Scientist: The site on this target, a DNA-binding protein, mixes charges of both signs with small hydrophobic side chains, largely on helices. How can an antibody Fv suit both kinds of surface?

The target sequence is: MAETPDVRPVGDLPNEIGKTAARELSVHGITSLEQVARHSRKELLAIHGVGPKAVTILGEALAAQGLDYTGP

The starting design is: VH: EVQLVQSGAEVKKPGESLKISCKGSGYTFTKYNLGWVRQMPGKGLEWMGIIVPQDSYTRYSPSFQGQVTISADKSISTAYLQWSSLKASDTAMYYCARVLGPRRTAWFDIWGQGTMVTVSS VL: DIQMTQSPSTLSASVGDRVTITCRASQSIGNSLAWYQQRPGKAPKLLIYKASTLQSGVPSRFSGSGSGTEFTLTISSLQPDDFATYYCQHFDFYNVRFTFGQGTKVEIK

Here is the predicted structure of the unmutated complex.
Amino acid sequence: MAETPDVRPVGDLPNEIGKTAARELSVHGITSLEQVARHSRKELLAIHGVGPKAVTILGEALAAQGLDYTGP
Amino acid sequence: EVQLVQSGAEVKKPGESLKISCKGSGYTFTKYNLGWVRQMPGKGLEWMGIIVPQDSYTRYSPSFQGQVTISADKSISTAYLQWSSLKASDTAMYYCARVLGPRRTAWFDIWGQGTMVTVSS
Amino acid sequence: DIQMTQSPSTLSASVGDRVTITCRASQSIGNSLAWYQQRPGKAPKLLIYKASTLQSGVPSRFSGSGSGTEFTLTISSLQPDDFATYYCQHFDFYNVRFTFGQGTKVEIK
């Protein structure tokens, strides 16, 4: 079975997370809220350039779509 | 059909500049990161760096930081690998490859055919 | 930095043989490991990802196993097209780094 790549909607992440966080998430392969939801808060916080404000903003965006992080 | 097609073989002298290309087709170029891999004659595979084609943000292997420039032109679905001054030790096969990986891992699922670069006096 | 060491460096085998190639990581890497085949003069081809998941179109005689620090690629019955060099590869998520093993060349006996 071929693994089908996830669809990554362009511009899915809130602009409020800032350019640095968006760039670091993108180089880590995280460009959509669905992909963000595959991680815990701690996992994202461990990424250089992704801080508590970005994680909070992403959490709010996840909740608006009925999603959540996998854990704290 | 998903493809990465690389520019043709190059024969250069030390000190010359060079820019080789990798054109993606059959997929949305900006949705996937793209990596460059070096293979010196008779040697193994060495990761050089990756690029986010949407905004050209890059991450280099420490061994290649400052040695090459990776770039992209998303309007033509093309990534580039570039030297400002080639050395004989840059003689190698260079591959581009598409990065795929859902969570906490990644691999190269589609590879270009390679570009042979020969640098000799 | 995580090192990936393959063994053996070279092996000689005959068509029909069972072939096992080992890749060892200097630290635990979970299942973040892929295997590639490179036939002479060709680009590498993905065989296995996430340690044990077979890529689409890869024959079922190829299998991968292991987790943590020790991984194996097995070819259950070697075929003529399998004489090639095999590479393992790890991805370090937090540092965004790819590391290849040094390769294992499978030669005709």

Colleague: All structures and outcomes here are computed predictions, not experimental measurements. H: and L: mark the antibody's heavy and light chains, target residues have no prefix, and numbering is sequential along each chain. Each round starts from the baseline, the best design so far.

Scientist: What does H:L100V with L:F93L do?

Colleague: The pair is predicted to impair binding. In the baseline, H:Leu100 in CDR-H3 rests on Pro5, while L:Phe93 in CDR-L3 lies against His28, His39 and Ile47, its backbone hydrogen-bonded to His28. The variant cannot be placed reliably on the target. Smaller side chains may fill these spaces poorly, but neither substitution can be blamed alone.

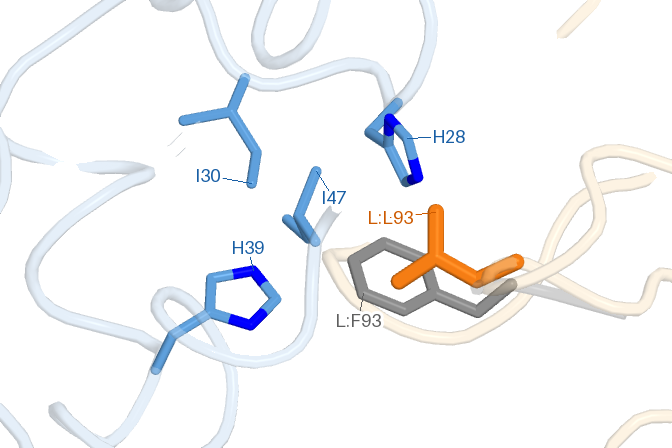
L:F93L is overlaid on the baseline pose, with the old side chain gray, the new one orange, and target His28, Ile30, His39 and Ile47 blue. Throughout, dashed lines are the polar contacts of just the one model drawn; the text goes by what most predictions agree on, which may be fewer bonds.

Scientist: And L:Y94N, next door in CDR-L3?

Colleague: Its predicted effect is negative. L:Tyr94 covers Ala46 and makes a backbone hydrogen bond to His28. With asparagine the binding geometry becomes uncertain, perhaps because a short, polar amide cannot replace the ring's packing.

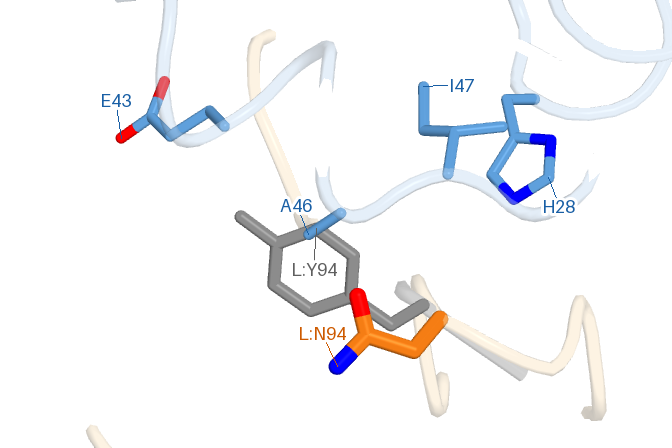
L:Y94N is shown with target His28, Glu43, Ala46 and Ile47.

Scientist: What about H:P102L in CDR-H3?

Colleague: It is computed to be unfavorable. H:Pro102 only grazes Asp6 and Arg38, and the leucine variant has no dependable placement, so contacts explain little. Proline may help shape the loop.

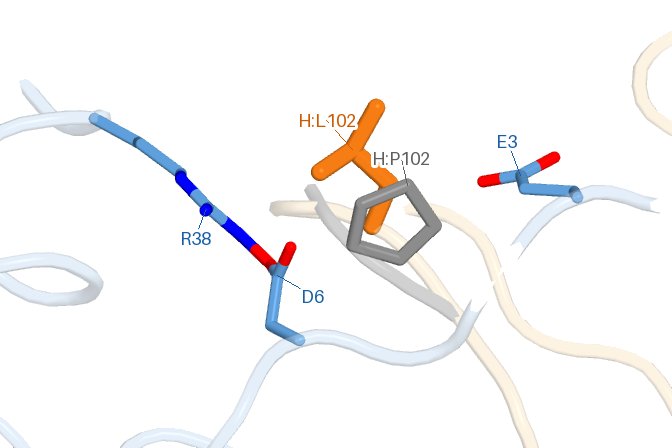
H:P102L is overlaid on the baseline pose near target Glu3, Asp6 and Arg38.

Scientist: How does H:N33V in CDR-H1 fare?

Colleague: This variant is predicted to bind worse. H:Asn33 hydrogen-bonds to the backbone of Ser26, which a valine side chain cannot do. That is a plausible cause, though the new complex is too uncertain to inspect.

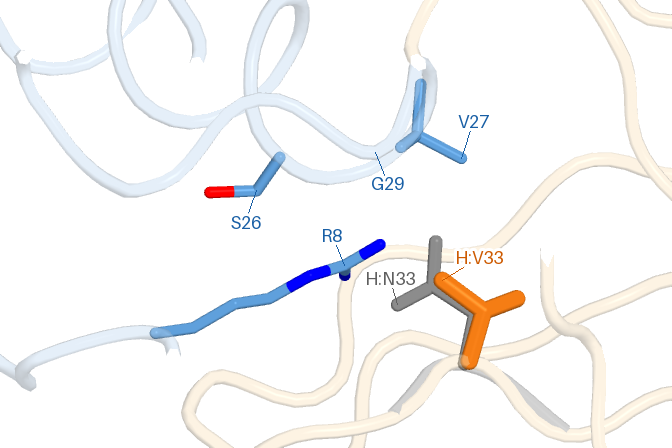
H:N33V is overlaid on the baseline pose near target Ser26, Val27 and Gly29.

Scientist: Suppose L:F93P accompanies L:Y94N?

Colleague: The predicted effect is negative, so the starting design remains the baseline. No trustworthy arrangement emerges. Both rings facing His28, His39, Ala46 and Ile47 are gone, and proline may also distort the backbone that bonds to His28.

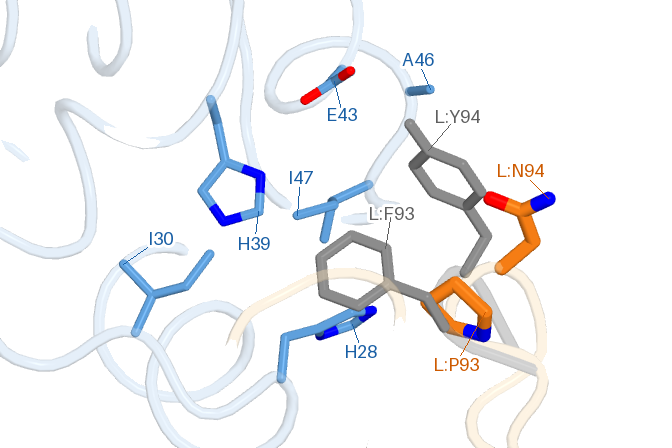
L:F93P and L:Y94N are overlaid on the baseline pose near target His28, His39, Ala46 and Ile47.

Scientist: What comes of H:G101F with L:R97W?

Colleague: They are predicted to improve binding greatly, and both enter the baseline. H:Gly101 has no stable target contact, whereas H:Phe101 reaches from CDR-H3 onto His28 and Gly29. Glycine leaves the target's backbone accessible there, which may suit a flat ring. Neither L:Arg97 nor L:Trp97 in CDR-L3 steadily touches the target, but an indirect contribution is possible, so the credit belongs to the pair. The gain comes despite H:Asp55 losing its salt bridge to Arg23.

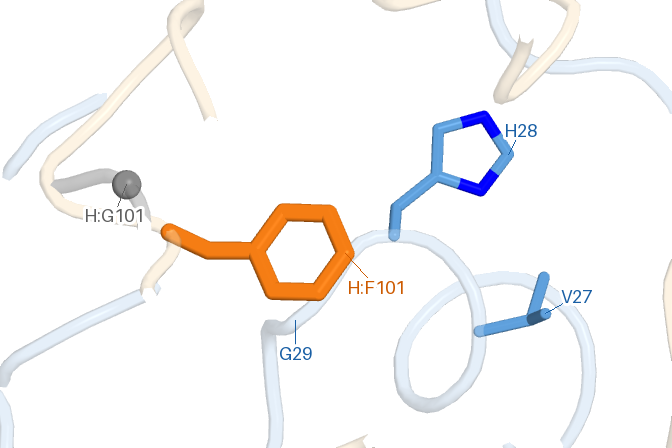
H:G101F is shown with target Val27, His28 and Gly29.

Scientist: On that baseline, what about L:F93I with L:Y94R?

Colleague: That is computed to be strongly unfavorable. The baseline rings together cover His28, His39, Ala46 and Ile47, while the variant finds no convincing fit. Branched isoleucine and charged arginine probably match this patch poorly, though their effects cannot be separated.

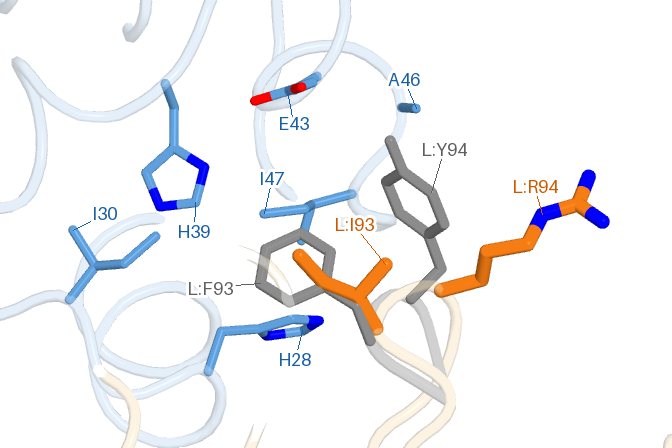
L:F93I and L:Y94R are overlaid on the baseline pose near target His28, His39, Ala46 and Ile47.

Scientist: How does the round with H:N33P and H:V52A go?

Colleague: Binding is predicted to be worse. H:Asn33, now hydrogen-bonded to the backbones of Ser26 and Val27, gives way to a proline resting on Gly29. In CDR-H2, H:Ala52 keeps valine's contacts with Ser26 and Val27. H:Asp55 gains a hydrogen bond to Ser26, but H:Arg59 leaves Val27. The lost backbone bonds and thinner packing may outweigh the gains.

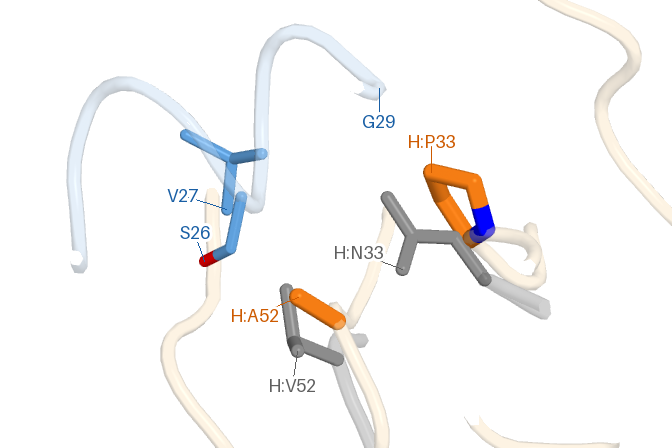
H:N33P and H:V52A are shown with target Ser26, Val27 and Gly29.

Scientist: What does L:Y94N alone do on the present baseline?

Colleague: It is again predicted to impair binding. Asparagine keeps the backbone bond to His28 but loses tyrosine's packing against Ala46 and Ile47, suggesting that the ring itself matters. Elsewhere, H:Asp55 regains its salt bridge to Arg23, H:Arg103 meets His39, and H:Arg104 loses its salt bridge to Glu43.

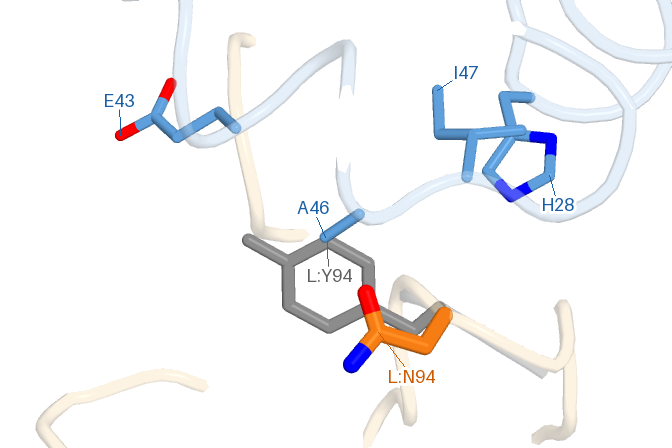
L:Y94N appears beside target His28, Glu43, Ala46 and Ile47.

Scientist: And H:F101Y?

Colleague: The predicted effect is about neutral, so phenylalanine stays. Tyrosine covers the same His28 and Gly29 and adds a hydrogen bond to the Val27 backbone, while H:Arg103 loses its salt bridge to Glu43. These may cancel, or the shared ring may be what counts.

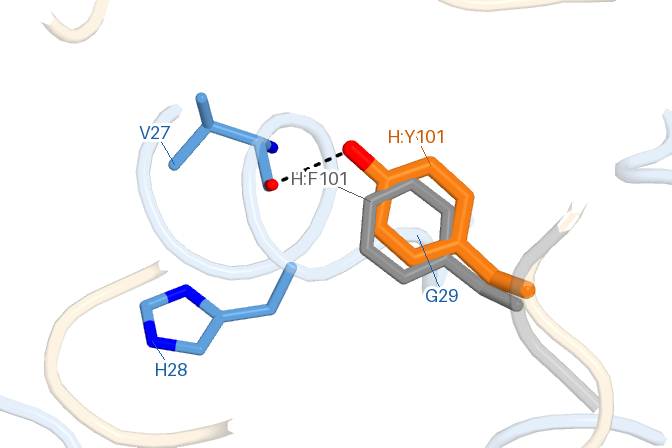
H:F101Y is shown with target Val27, His28 and Gly29.

Scientist: Further along CDR-H3, what does H:R104L do?

Colleague: It is computed to be favorable and joins the baseline. H:Arg104 lies against Glu43 and forms a salt bridge with it, whereas leucine settles on His39. L:Tyr94 gains a hydrogen bond to the Glu43 backbone, and L:Phe93 loses touch with His39. Pairing charges means stripping water from them, so a second arginine beside H:Arg103 may offer less than nonpolar packing does.

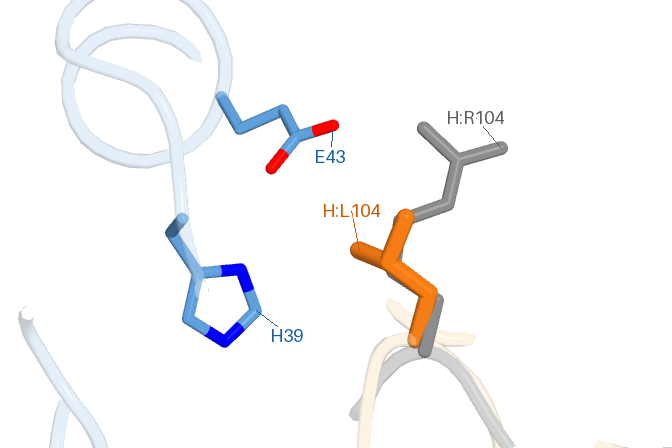
H:R104L is shown near target His39 and Glu43, with the old binder overlaid on the new pose.

Scientist: What about H:D55P with H:P102D?

Colleague: The predicted effect is positive, and both are carried forward. In CDR-H2, H:Pro55 only brushes Arg23 and Ser26, much as aspartate does. H:Asp102 replaces proline's backbone hydrogen bond to Arg38 with a salt bridge. His39 contact passes from H:Leu104 back to L:Phe93, and L:Tyr94 loses its bond to Glu43. The new charge pair could help, as could a stiffer CDR-H2.

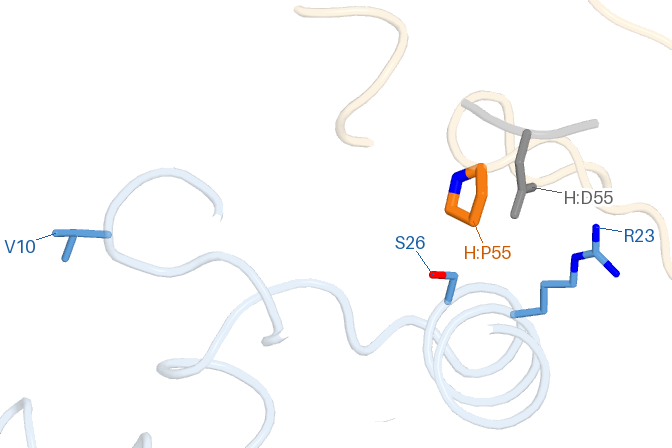
H:D55P is shown with target Val10, Arg23 and Ser26.

Scientist: And H:D102G with H:R103Y?

Colleague: Predicted binding is essentially unchanged, and the baseline stands. Glycine gives up the salt bridge to Arg38. H:Arg103 lies along Arg38, bonds to its backbone and pairs with Glu43; tyrosine instead contacts His39 and Glu43, hydrogen-bonding to the latter. The new contacts may compensate, so these salt bridges appear replaceable.

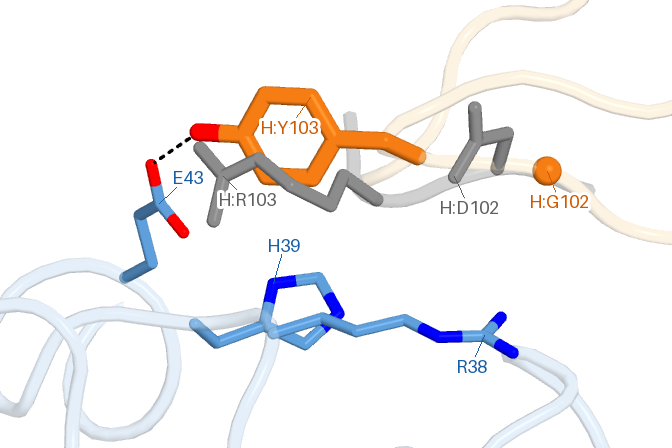
H:D102G and H:R103Y are shown with target Arg38, His39 and Glu43.

Scientist: In CDR-H2, how do H:I50T and H:Y57L fare?

Colleague: They are computed to be roughly neutral and are not kept. Threonine loses the faint contact of H:Ile50 with Val27. H:Leu57 retains tyrosine's packing against Arg23 and Val27 without its hydrogen bond to Glu24, while L:Tyr94 regains its bond to the Glu43 backbone. Packing may matter more than the hydroxyl of H:Tyr57.

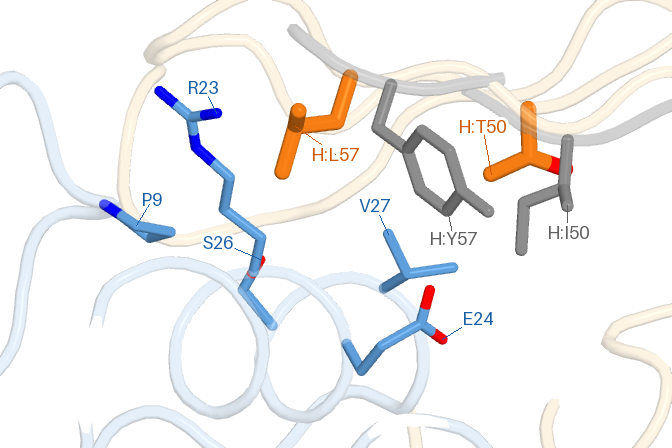
H:I50T and H:Y57L are shown with target Arg23, Glu24, Ser26 and Val27.

Scientist: What happens with H:Y57H and H:R103E?

Colleague: The variant is predicted to bind worse. Histidine keeps the Arg23 and Val27 contacts but loses the Glu24 bond. H:Glu103 forms a salt bridge with Arg38, yet gives up arginine's bonds to the Arg38 backbone and Glu43. H:Ile50 closes onto Val27, and L:Lys50 comes near the like-charged Arg38. Repulsion there, or between H:Glu103 and Glu43, may contribute, but neither substitution is isolated.

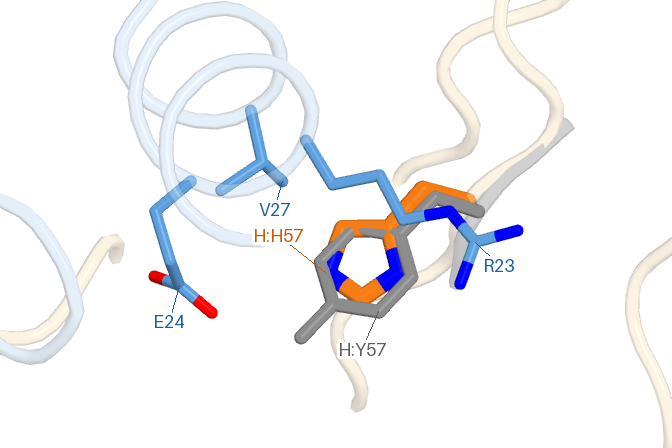
H:Y57H is shown with target Arg23, Glu24 and Val27.

Scientist: Which design is best overall?

Colleague: The one carrying H:D55P, H:G101F, H:P102D, H:R104L and L:R97W. It is predicted to bind far better than the start, with a confidently modelled interface.

Its sequence is: VH: EVQLVQSGAEVKKPGESLKISCKGSGYTFTKYNLGWVRQMPGKGLEWMGIIVPQPSYTRYSPSFQGQVTISADKSISTAYLQWSSLKASDTAMYYCARVLFDRLTAWFDIWGQGTMVTVSS VL: DIQMTQSPSTLSASVGDRVTITCRASQSIGNSLAWYQQRPGKAPKLLIYKASTLQSGVPSRFSGSGSGTEFTLTISSLQPDDFATYYCQHFDFYNVWFTFGQGTKVEIK

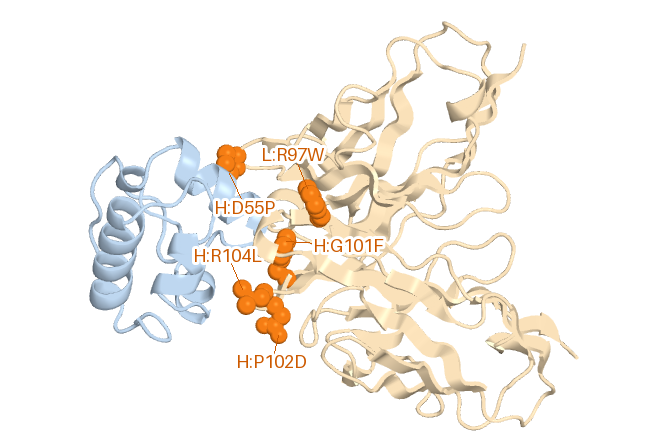
The final complex shows the target in pale blue, the binder in pale orange, and side chains that differ from the start as orange spheres.

Scientist: So what does this target want from a binder?

Colleague: The predictions favor aromatic rings around His28: phenylalanine or tyrosine at H:101, seen only alongside L:Trp97, and L:Phe93 and L:Tyr94 extending over His39, Ala46 and Ile47. They favor polar H:Asn33 for the Ser26 backbone, with H:Val52, L:Val96 and a bulky residue at H:57 enclosing Val27, and H:Arg59 pairing with Glu24.

At the charged edge, H:Asp102 and H:Arg103 complement Arg38 and Glu43, although glycine and tyrosine together do about as well, and H:104 prefers leucine to arginine. The predictions argue against removing the CDR-L3 rings, making H:33 nonpolar or placing leucine at H:102, and more tentatively against an acid at H:103.